# Side-chain swaps in a minibinder against the tail terminator

The target is the tail terminator from Microbacterium.

Target sequence: MDDATLTKTICAALGRIPGWIWDENAEYPPDRIGVYYGAIPDKPDRAVGVRMYSIPVDDENTERIRRVQARIRGSRHDRADADRLATITRAVLVAMLPPAGISEILFYSTGDLGSDNNQREQRTENFTVSLDNQESAS

Starting binder sequence: QESEEKEFFEEMIEFLEEMYDNMKRTYKKLGLPFDDPKEFEEILEEMKEAEEQGISEEELEDMMAFYLAFMEKYFKRVKRALKKKKQ

A model of the two together, with the target as the first chain:
Amino acid sequence: MDDATLTKTICAALGRIPGWIWDENAEYPPDRIGVYYGAIPDKPDRAVGVRMYSIPVDDENTERIRRVQARIRGSRHDRADADRLATITRAVLVAMLPPAGISEILFYSTGDLGSDNNQREQRTENFTVSLDNQESAS
Amino acid sequence: QESEEKEFFEEMIEFLEEMYDNMKRTYKKLGLPFDDPKEFEEILEEMKEAEEQGISEEELEDMMAFYLAFMEKYFKRVKRALKKKKQ
Repeated sequence: MDDATLTKTICAALGRIPGWIWDENAEYPPDRIGVYYGAIPDKPDRAVGVRMYSIPVDDENTERIRRVQARIRGSRHDRADADRLATITRAVLVAMLPPAGISEILFYSTGDLGSDNNQREQRTENFTVSLDNQESAS
Repeated sequence: QESEEKEFFEEMIEFLEEMYDNMKRTYKKLGLPFDDPKEFEEILEEMKEAEEQGISEEELEDMMAFYLAFMEKYFKRVKRALKKKKQ
């Protein structure tokens, strides 16, 4: 499973949460929590962006390991909303049945990014993803 | 209006029940005892009562987050069991 496919798989899982949306081919309704591949756009206020960090090739012990970050932005002037969205993100990714190609997802850490220029609080939720083994054809 | 709010609530309940079933299957797979903790049913009943009383969707989202946070505590036991198997 390549990094882009893994990222979109996680986006799709988050998009199943009631009130959340992941759709690469549509503009999002303004009353939904938007899930994005990578960077979060300015709208909607409530958003989650999913990004992978590359694993160094020289780390032989982690070739099946990926690090994934969910960047979460809550509604304006409402710190509790960012914490709410972060809790939902973390619990869903940890408790869901792993999608095909993934053997487990483990929570690693939370980051506090403070507020932006529009008083929207941001958090990061960081995970370690273990991939299923794939046999190489020779 | 009322049909859209009821659909959102029903989607939320269905989603939370799916997550509960996933947790239960994970416990069985690992051989951990699971006795259908009453708290999960109690939280869902509180959500139903709150929806009937007309609380906001934001308040329902809070209750969903509480349910999931409670479930996350149960996944700490799964994590510990997986660690023991890898030793």

All structures, and the direction of every change in binding, come from computational prediction and have not been checked by experiment.

## The Pro18 loop and the Ile88 to Leu97 stretch of the target

The first variant, F8Y+A65K, is predicted to be very harmful relative to the parent, the best design so far, which here is the starting binder. Binder Tyr8 rests on target Pro18 as Phe8 does, but Lys65 loses the contact that Ala65 makes with target Ile88. The binder shifts, and its Glu61 and Asp62 lose their salt bridges to target Arg46 and Arg84. A long, positive side chain may fit poorly near these arginines.

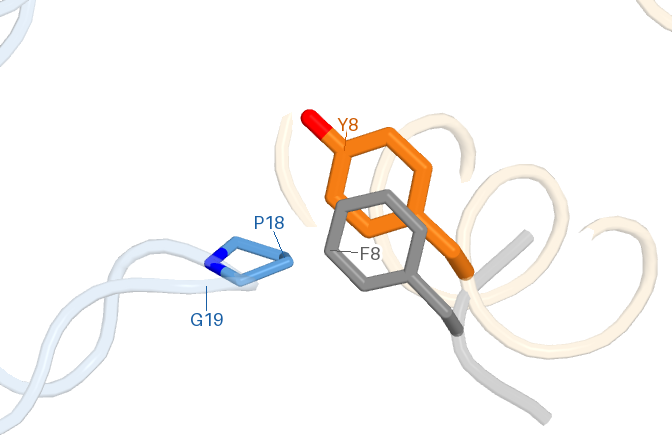
F8Y beside target Pro18 and Gly19, with the old side chain in gray, the new one in orange and target residues in blue. In every panel, a dashed line is a polar contact in that particular model; the text counts only contacts that most of the models share.

F8D+L82N is predicted to be harmful. Binder Asp8 gives up the packing on target Pro18, while position 82 stays at the fringe of the interface. Aromatic rings stack well on proline, so losing one is a plausible cost, even though binder Met64 now reaches Pro18.

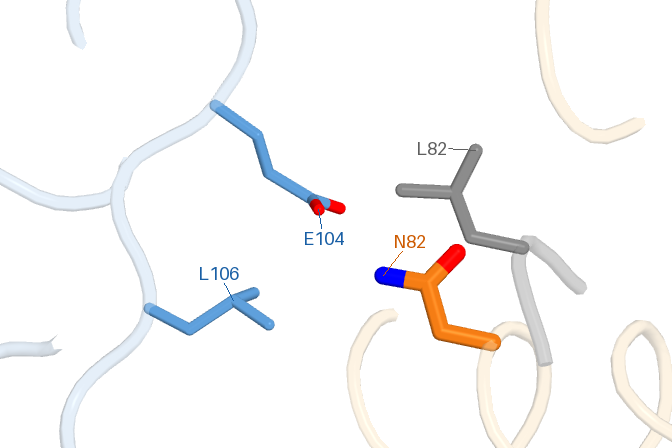
L82N with target Glu104 and Leu106.

For M19W+N22Y+F75Y, the predicted effect is very harmful. All three larger side chains keep their target partners, and Trp19 adds Ala91. Elsewhere, binder Phe15 loses target Val92, binder Met71 loses target Ala95, and the salt bridge from binder Glu18 to target Arg16 breaks. The combined bulk may prop neighboring residues away from the surface.

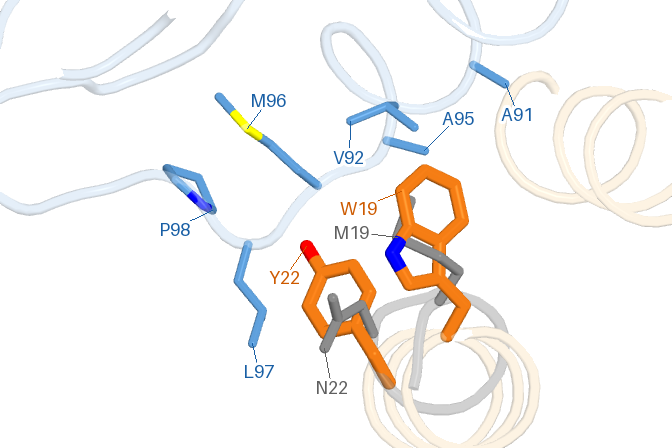
M19W+N22Y along target Ala91, Val92, Ala95, Met96 and Leu97.

## The target's arginines and the patch around Ile17

E18R+E72R+L82F is predicted to be very harmful. In the parent, binder Glu18 and Glu72 form salt bridges with target Arg16 and Arg90. The variant cannot be placed reliably on the target, probably because two attractive pairings become repulsive, although the swap at position 82 may contribute.

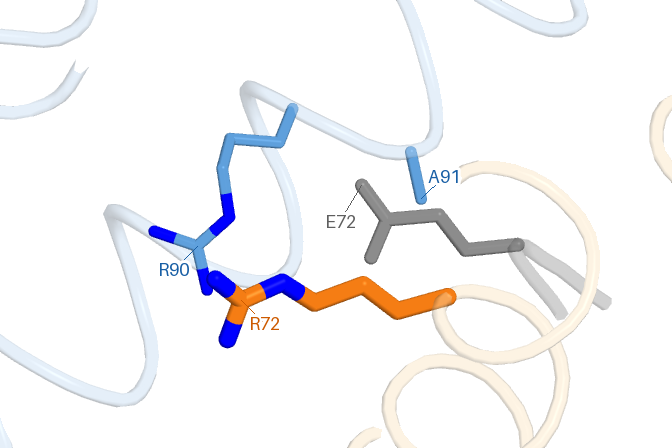
E72R with target Arg90 and Ala91.

The variant F15V+N22L+E58Q is predicted to be very harmful and has no dependable binding mode. The parent's Phe15 spans target Arg16, Ile17, Pro18 and Val92, a patch that valine is probably too short to cover. The other swaps alter the binder's partner for target Leu97 and remove a charge paired with target Arg84, so the cause is not isolated.

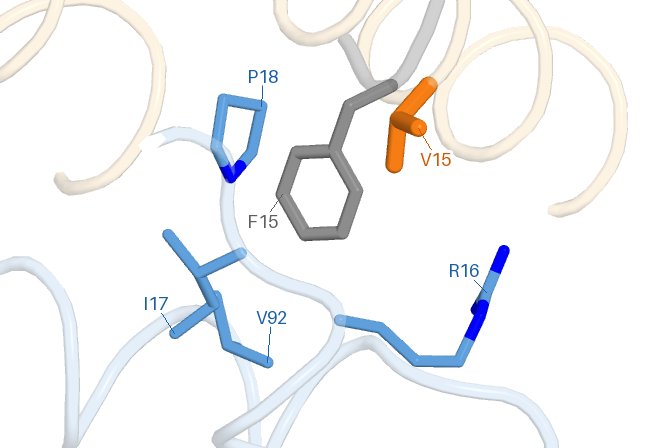
F15V laid onto the parent's pose, with target Arg16, Ile17, Pro18 and Val92.

Combining F15L+E58Q is predicted to be very harmful. Binder Leu15 retains only target Ile17, and Gln58 has no lasting partner. Binder Asn22 and Leu82 gain contacts with target Ala95 and Leu106, while binder Met19 and Met71 lose Met96 and Ala95. Leucine is hydrophobic, but it seems a poor substitute for a broad, flat ring.

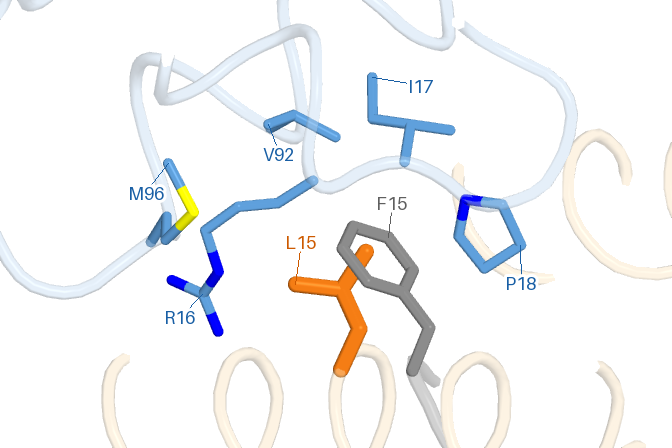
F15L among target Arg16, Ile17, Pro18, Val92 and Met96.

## The nonpolar faces of binder helices 1 and 3

M19F+R25L+M71W is predicted to be very harmful. Binder position 19 trades target Met96 for Ala91, position 25 still only grazes target Leu97, and Trp71 loses the packing of Met71 on target Ala95. Flexible methionines may follow this surface more easily than rigid rings do.

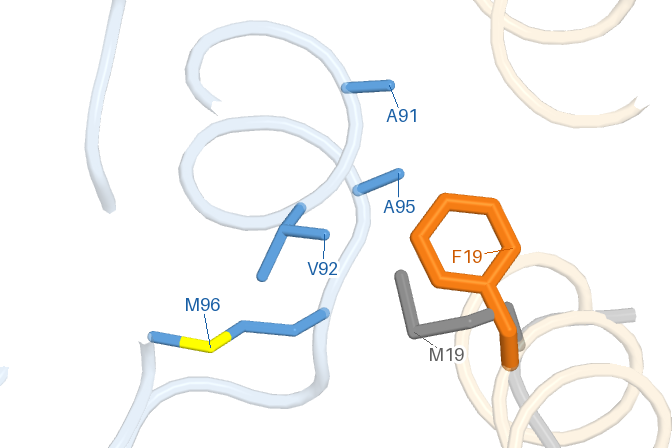
M19F against target Ala91, Val92, Ala95 and Met96.

The prediction for F15V+N22A+L68I is very harmful, with no reliable placement of the binder. Two swaps shorten the side chains that cover the target's Ile17 patch and Leu97, and the third reshapes the one on target Ile88. Packing probably suffers on both binder helices at once.

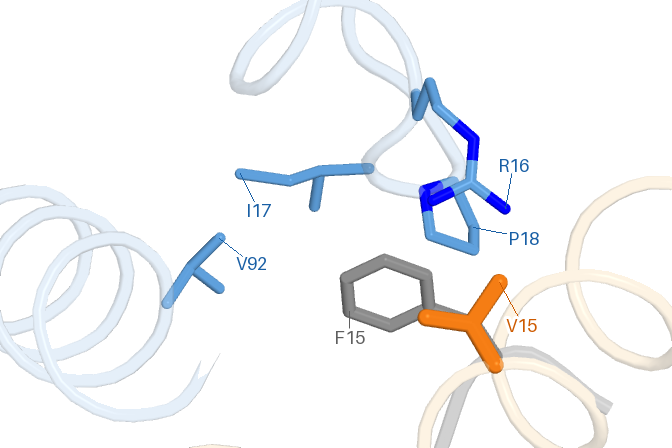
F15V overlaid on the parent's pose beside target Arg16, Ile17, Pro18 and Val92.

F15N+M64A is predicted to be very harmful, and the binder's position becomes uncertain. A small polar amide replaces the ring on target Ile17, Pro18 and Val92. Binder Met64, which lightly brushes Ile17, Pro18 and Ile88, shrinks too, likely leaving little to bury this nonpolar surface.

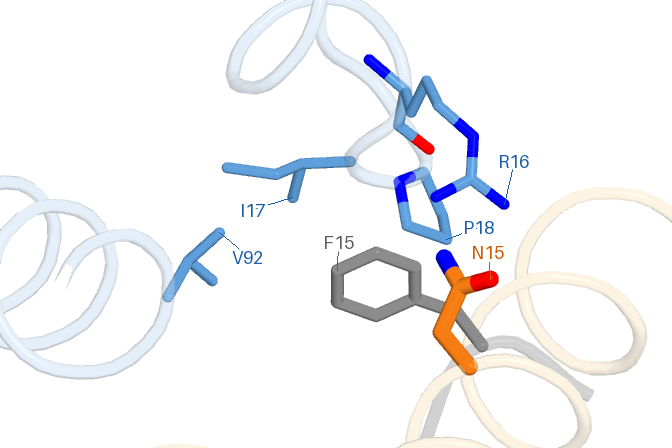
F15N placed on the parent's pose, facing target Arg16, Ile17, Pro18 and Val92.

## Along the target helix from Arg84 to Ala95

With M19L+E61R+F75G, the predicted effect is very harmful, and no trustworthy complex emerges. Binder Arg61 puts a positive charge where glutamate pairs with target Arg46. Gly75 removes the ring lying on target Val94 and Ala95, and glycine also tends to destabilize helices. Either could matter, as could the branched leucine at position 19.

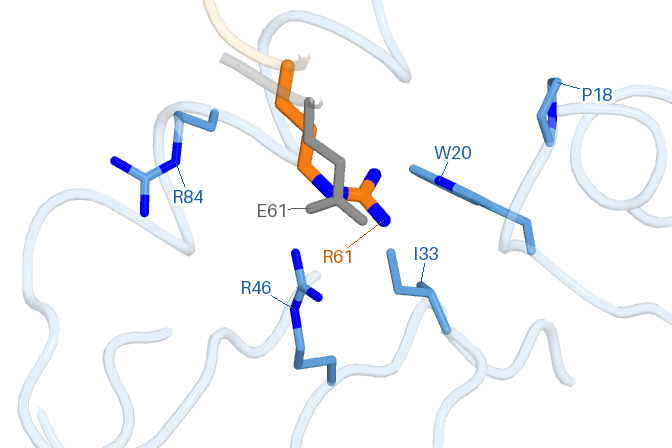
E61R with target Pro18, Trp20, Ile33, Arg46 and Arg84.

M64F+A69E+F75Y is predicted to be helpful. Binder Phe64 packs against target Ile17, Pro18 and Ile88, which methionine only skims, and Glu69 settles on target Thr87, which alanine hardly reaches. Tyr75 makes less contact than Phe75, just brushing target Val94. The gain therefore seems to come from positions 64 and 69, though neither is tested alone. This variant becomes the parent, with all three swaps carried forward.

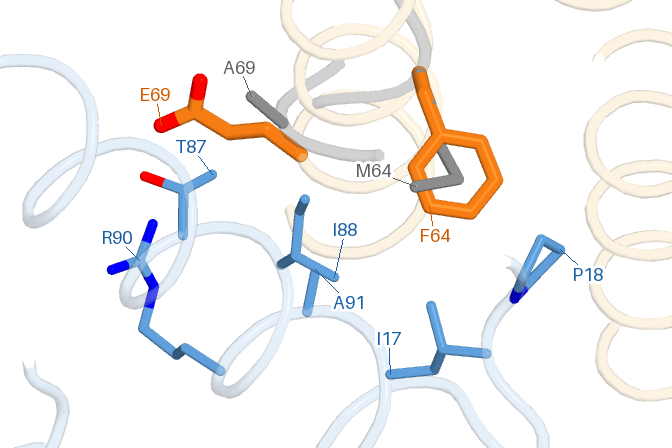
M64F+A69E with target Ile17, Pro18, Thr87, Ile88 and Arg90.

Against the new parent, F15V+A65E+L68M is predicted to be very harmful. No convincing binding mode remains. Valine removes the binder's ring from the Ile17 patch, while Ala65 and Leu68, both resting on target Ile88, give way to a charged and a more flexible side chain. The hydrophobic center is probably disrupted from both sides.

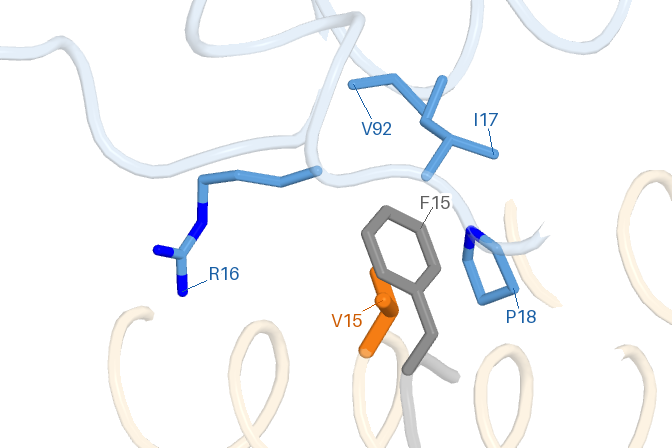
F15V near target Arg16, Ile17, Pro18 and Val92.

The pair F15Y+A65K is predicted to be very harmful. Binder Tyr15 keeps the parent's contacts and adds target Arg16, while position 65 leaves target Ile88 for Arg84 and Thr87. Both variants with Lys65 lose the Ile88 contact and fare badly, which casts suspicion on lysine, but a cost of burying the tyrosine hydroxyl cannot be excluded.

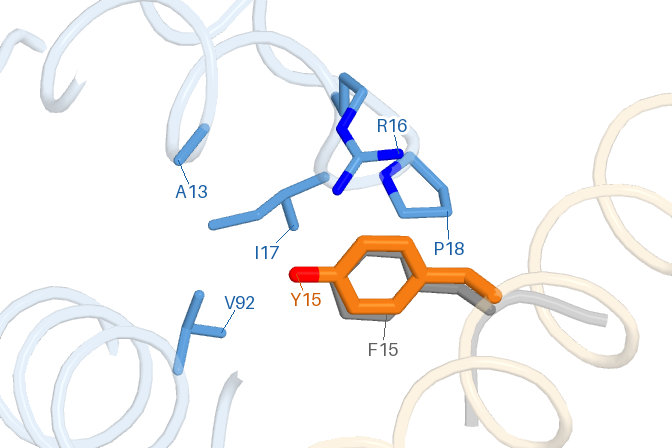
F15Y with target Ala13, Arg16, Ile17, Pro18 and Val92.

## Binder helix 1 and the start of helix 3

F15L+M19Y+N22W is predicted to be very harmful and leaves the docking unresolved. In the parent, these binder positions form a strip over target Ile17, Pro18, Val92, Ala95 and Leu97. Shrinking one end while enlarging the other may keep the helix from lying flat.

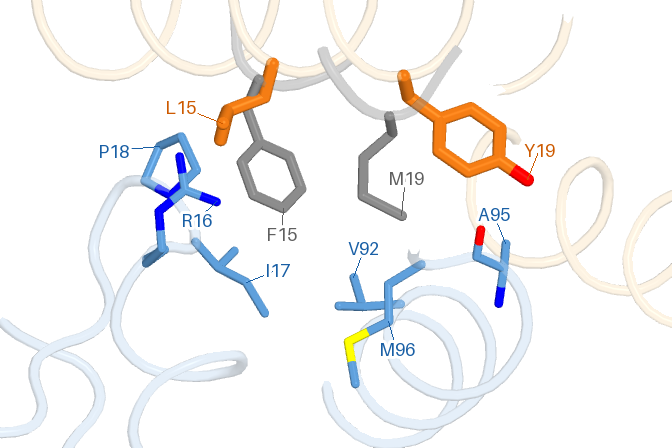
F15L+M19Y laid onto the parent's pose, with target Ile17, Pro18, Val92, Ala95 and Met96.

For F8Y+E58A, the predicted effect is helpful. Binder Tyr8 keeps a ring on target Pro18. Ala58 gives up a salt bridge to target Arg84 but also removes a negative charge close to target Asp78, and that relief may outweigh the loss, even with binder Met19 slipping off target Val92. The two swaps are not separated, and both pass into the new parent. Since Tyr8 is acceptable here, Lys65 looks the likelier problem in the first variant.

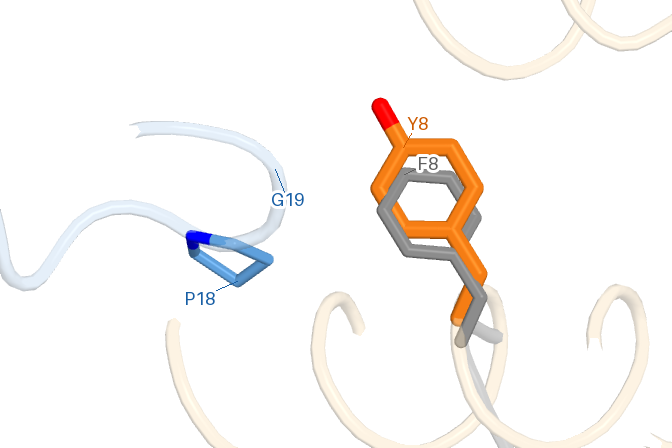
F8Y next to target Pro18 and Gly19.

## Around target Thr87, Arg90 and Val94

T26H+E61K+E72R is predicted to be very harmful. Binder His26 gains packing on target Leu97, but the charge reversals at 61 and 72 remove salt bridges to target Arg46 and Arg90. Binder Glu69 also loses the bridge to Arg90 that it makes in this parent, and Met19 and Leu68 lose some packing. The target's arginines appear to need acidic partners at these positions.

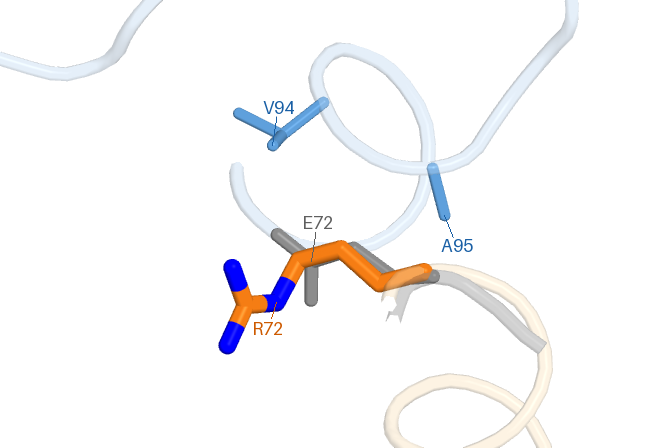
E72R with target Val94 and Ala95, the parent binder laid onto the variant's pose.

The prediction for L68S+E69D is very harmful. Binder Ser68 loses leucine's packing on target Ile88 and Val92, and Asp69 holds neither target Thr87 nor Arg90. The binder shifts, and its Glu61 parts from target Arg46. Aspartate keeps the charge but is one carbon shorter than glutamate, so reduced reach may add to the loss of hydrophobic bulk.

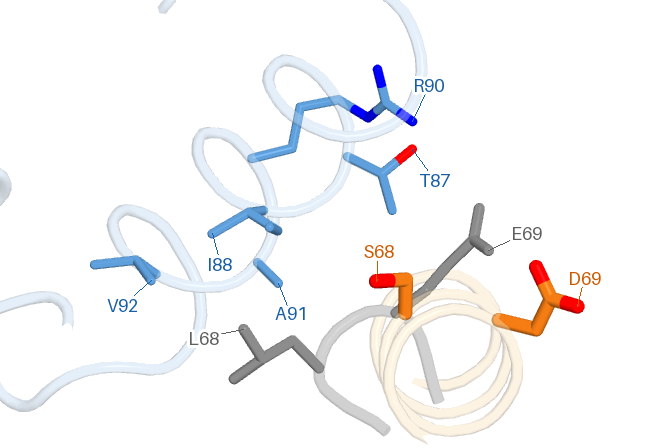
L68S+E69D facing target Thr87, Ile88, Arg90, Ala91 and Val92.

M71N+K79M is predicted to be harmless, about level with the parent, which is retained. Binder Asn71 only grazes target Ala95, where methionine packs, and Met79 loses the hydrogen bonds from lysine to the backbone of target Val94 and Ile105. The contacts do not explain why these losses cost so little.

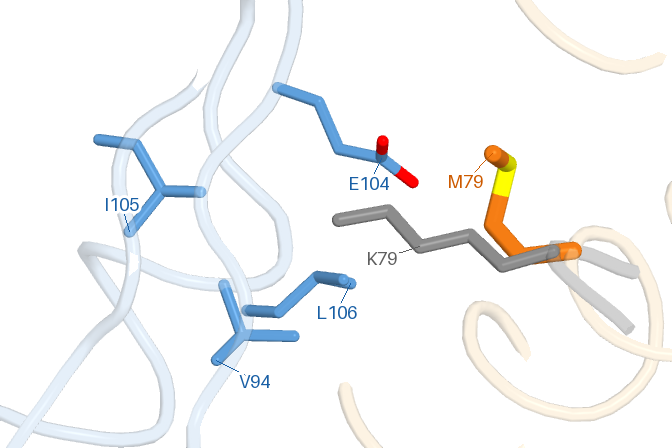
K79M with target Val94, Glu104, Ile105 and Leu106.

E11L+F64H+E69L is predicted to be very harmful, with no well-defined complex. Binder His64 is a more polar ring than the one covering target Ile17 and Ile88, and Leu69 cannot form a salt bridge with target Arg90. Both are plausible causes, although replacing binder Glu11, which lies on target Pro18, may also count.

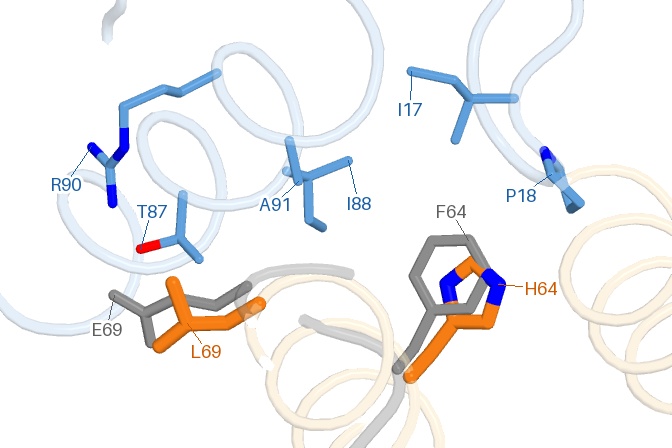
F64H+E69L with target Ile17, Pro18, Thr87, Ile88 and Arg90.

## The interface as a whole

The best design carries F8Y+E58A+M64F+A69E+F75Y. It is predicted to bind better than the starting binder, and its interface is modelled with confidence.

Final binder sequence: QESEEKEYFEEMIEFLEEMYDNMKRTYKKLGLPFDDPKEFEEILEEMKEAEEQGISEAELEDMFAFYLEFMEKYYKRVKRALKKKKQ

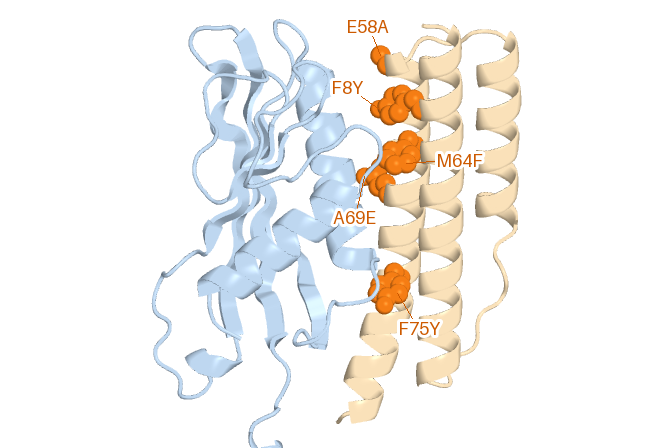
The final complex, with the target in pale blue, the binder in pale orange and the side chains that differ from the start as orange spheres.

The predictions favor a hydrophobic center over target Ile17, Pro18, Ile88 and Val92, supplied by binder Phe15, Phe64 and Leu68 with a small Ala65 beside them. At its edges they favor an aromatic ring at binder position 8 on target Pro18, a flexible Met19 near target Ala95 and Met96, and a ring at position 75 near target Val94. Binder Met71 and Lys79 appear more replaceable.

Around this center, the predictions favor acids facing the target's arginines: binder Glu18 with Arg16, Glu61 with Arg46, Asp62 with Arg84, and Glu69 and Glu72 with Arg90. Binder position 58, close to target Asp78, can do without its charge.

The predictions argue against positive charges at binder positions 18, 61, 65 and 72, smaller or more polar residues at 15, 64 and 68, and bulky rings at 19. Because every variant combines several swaps, each of these preferences is an inference from the overall pattern.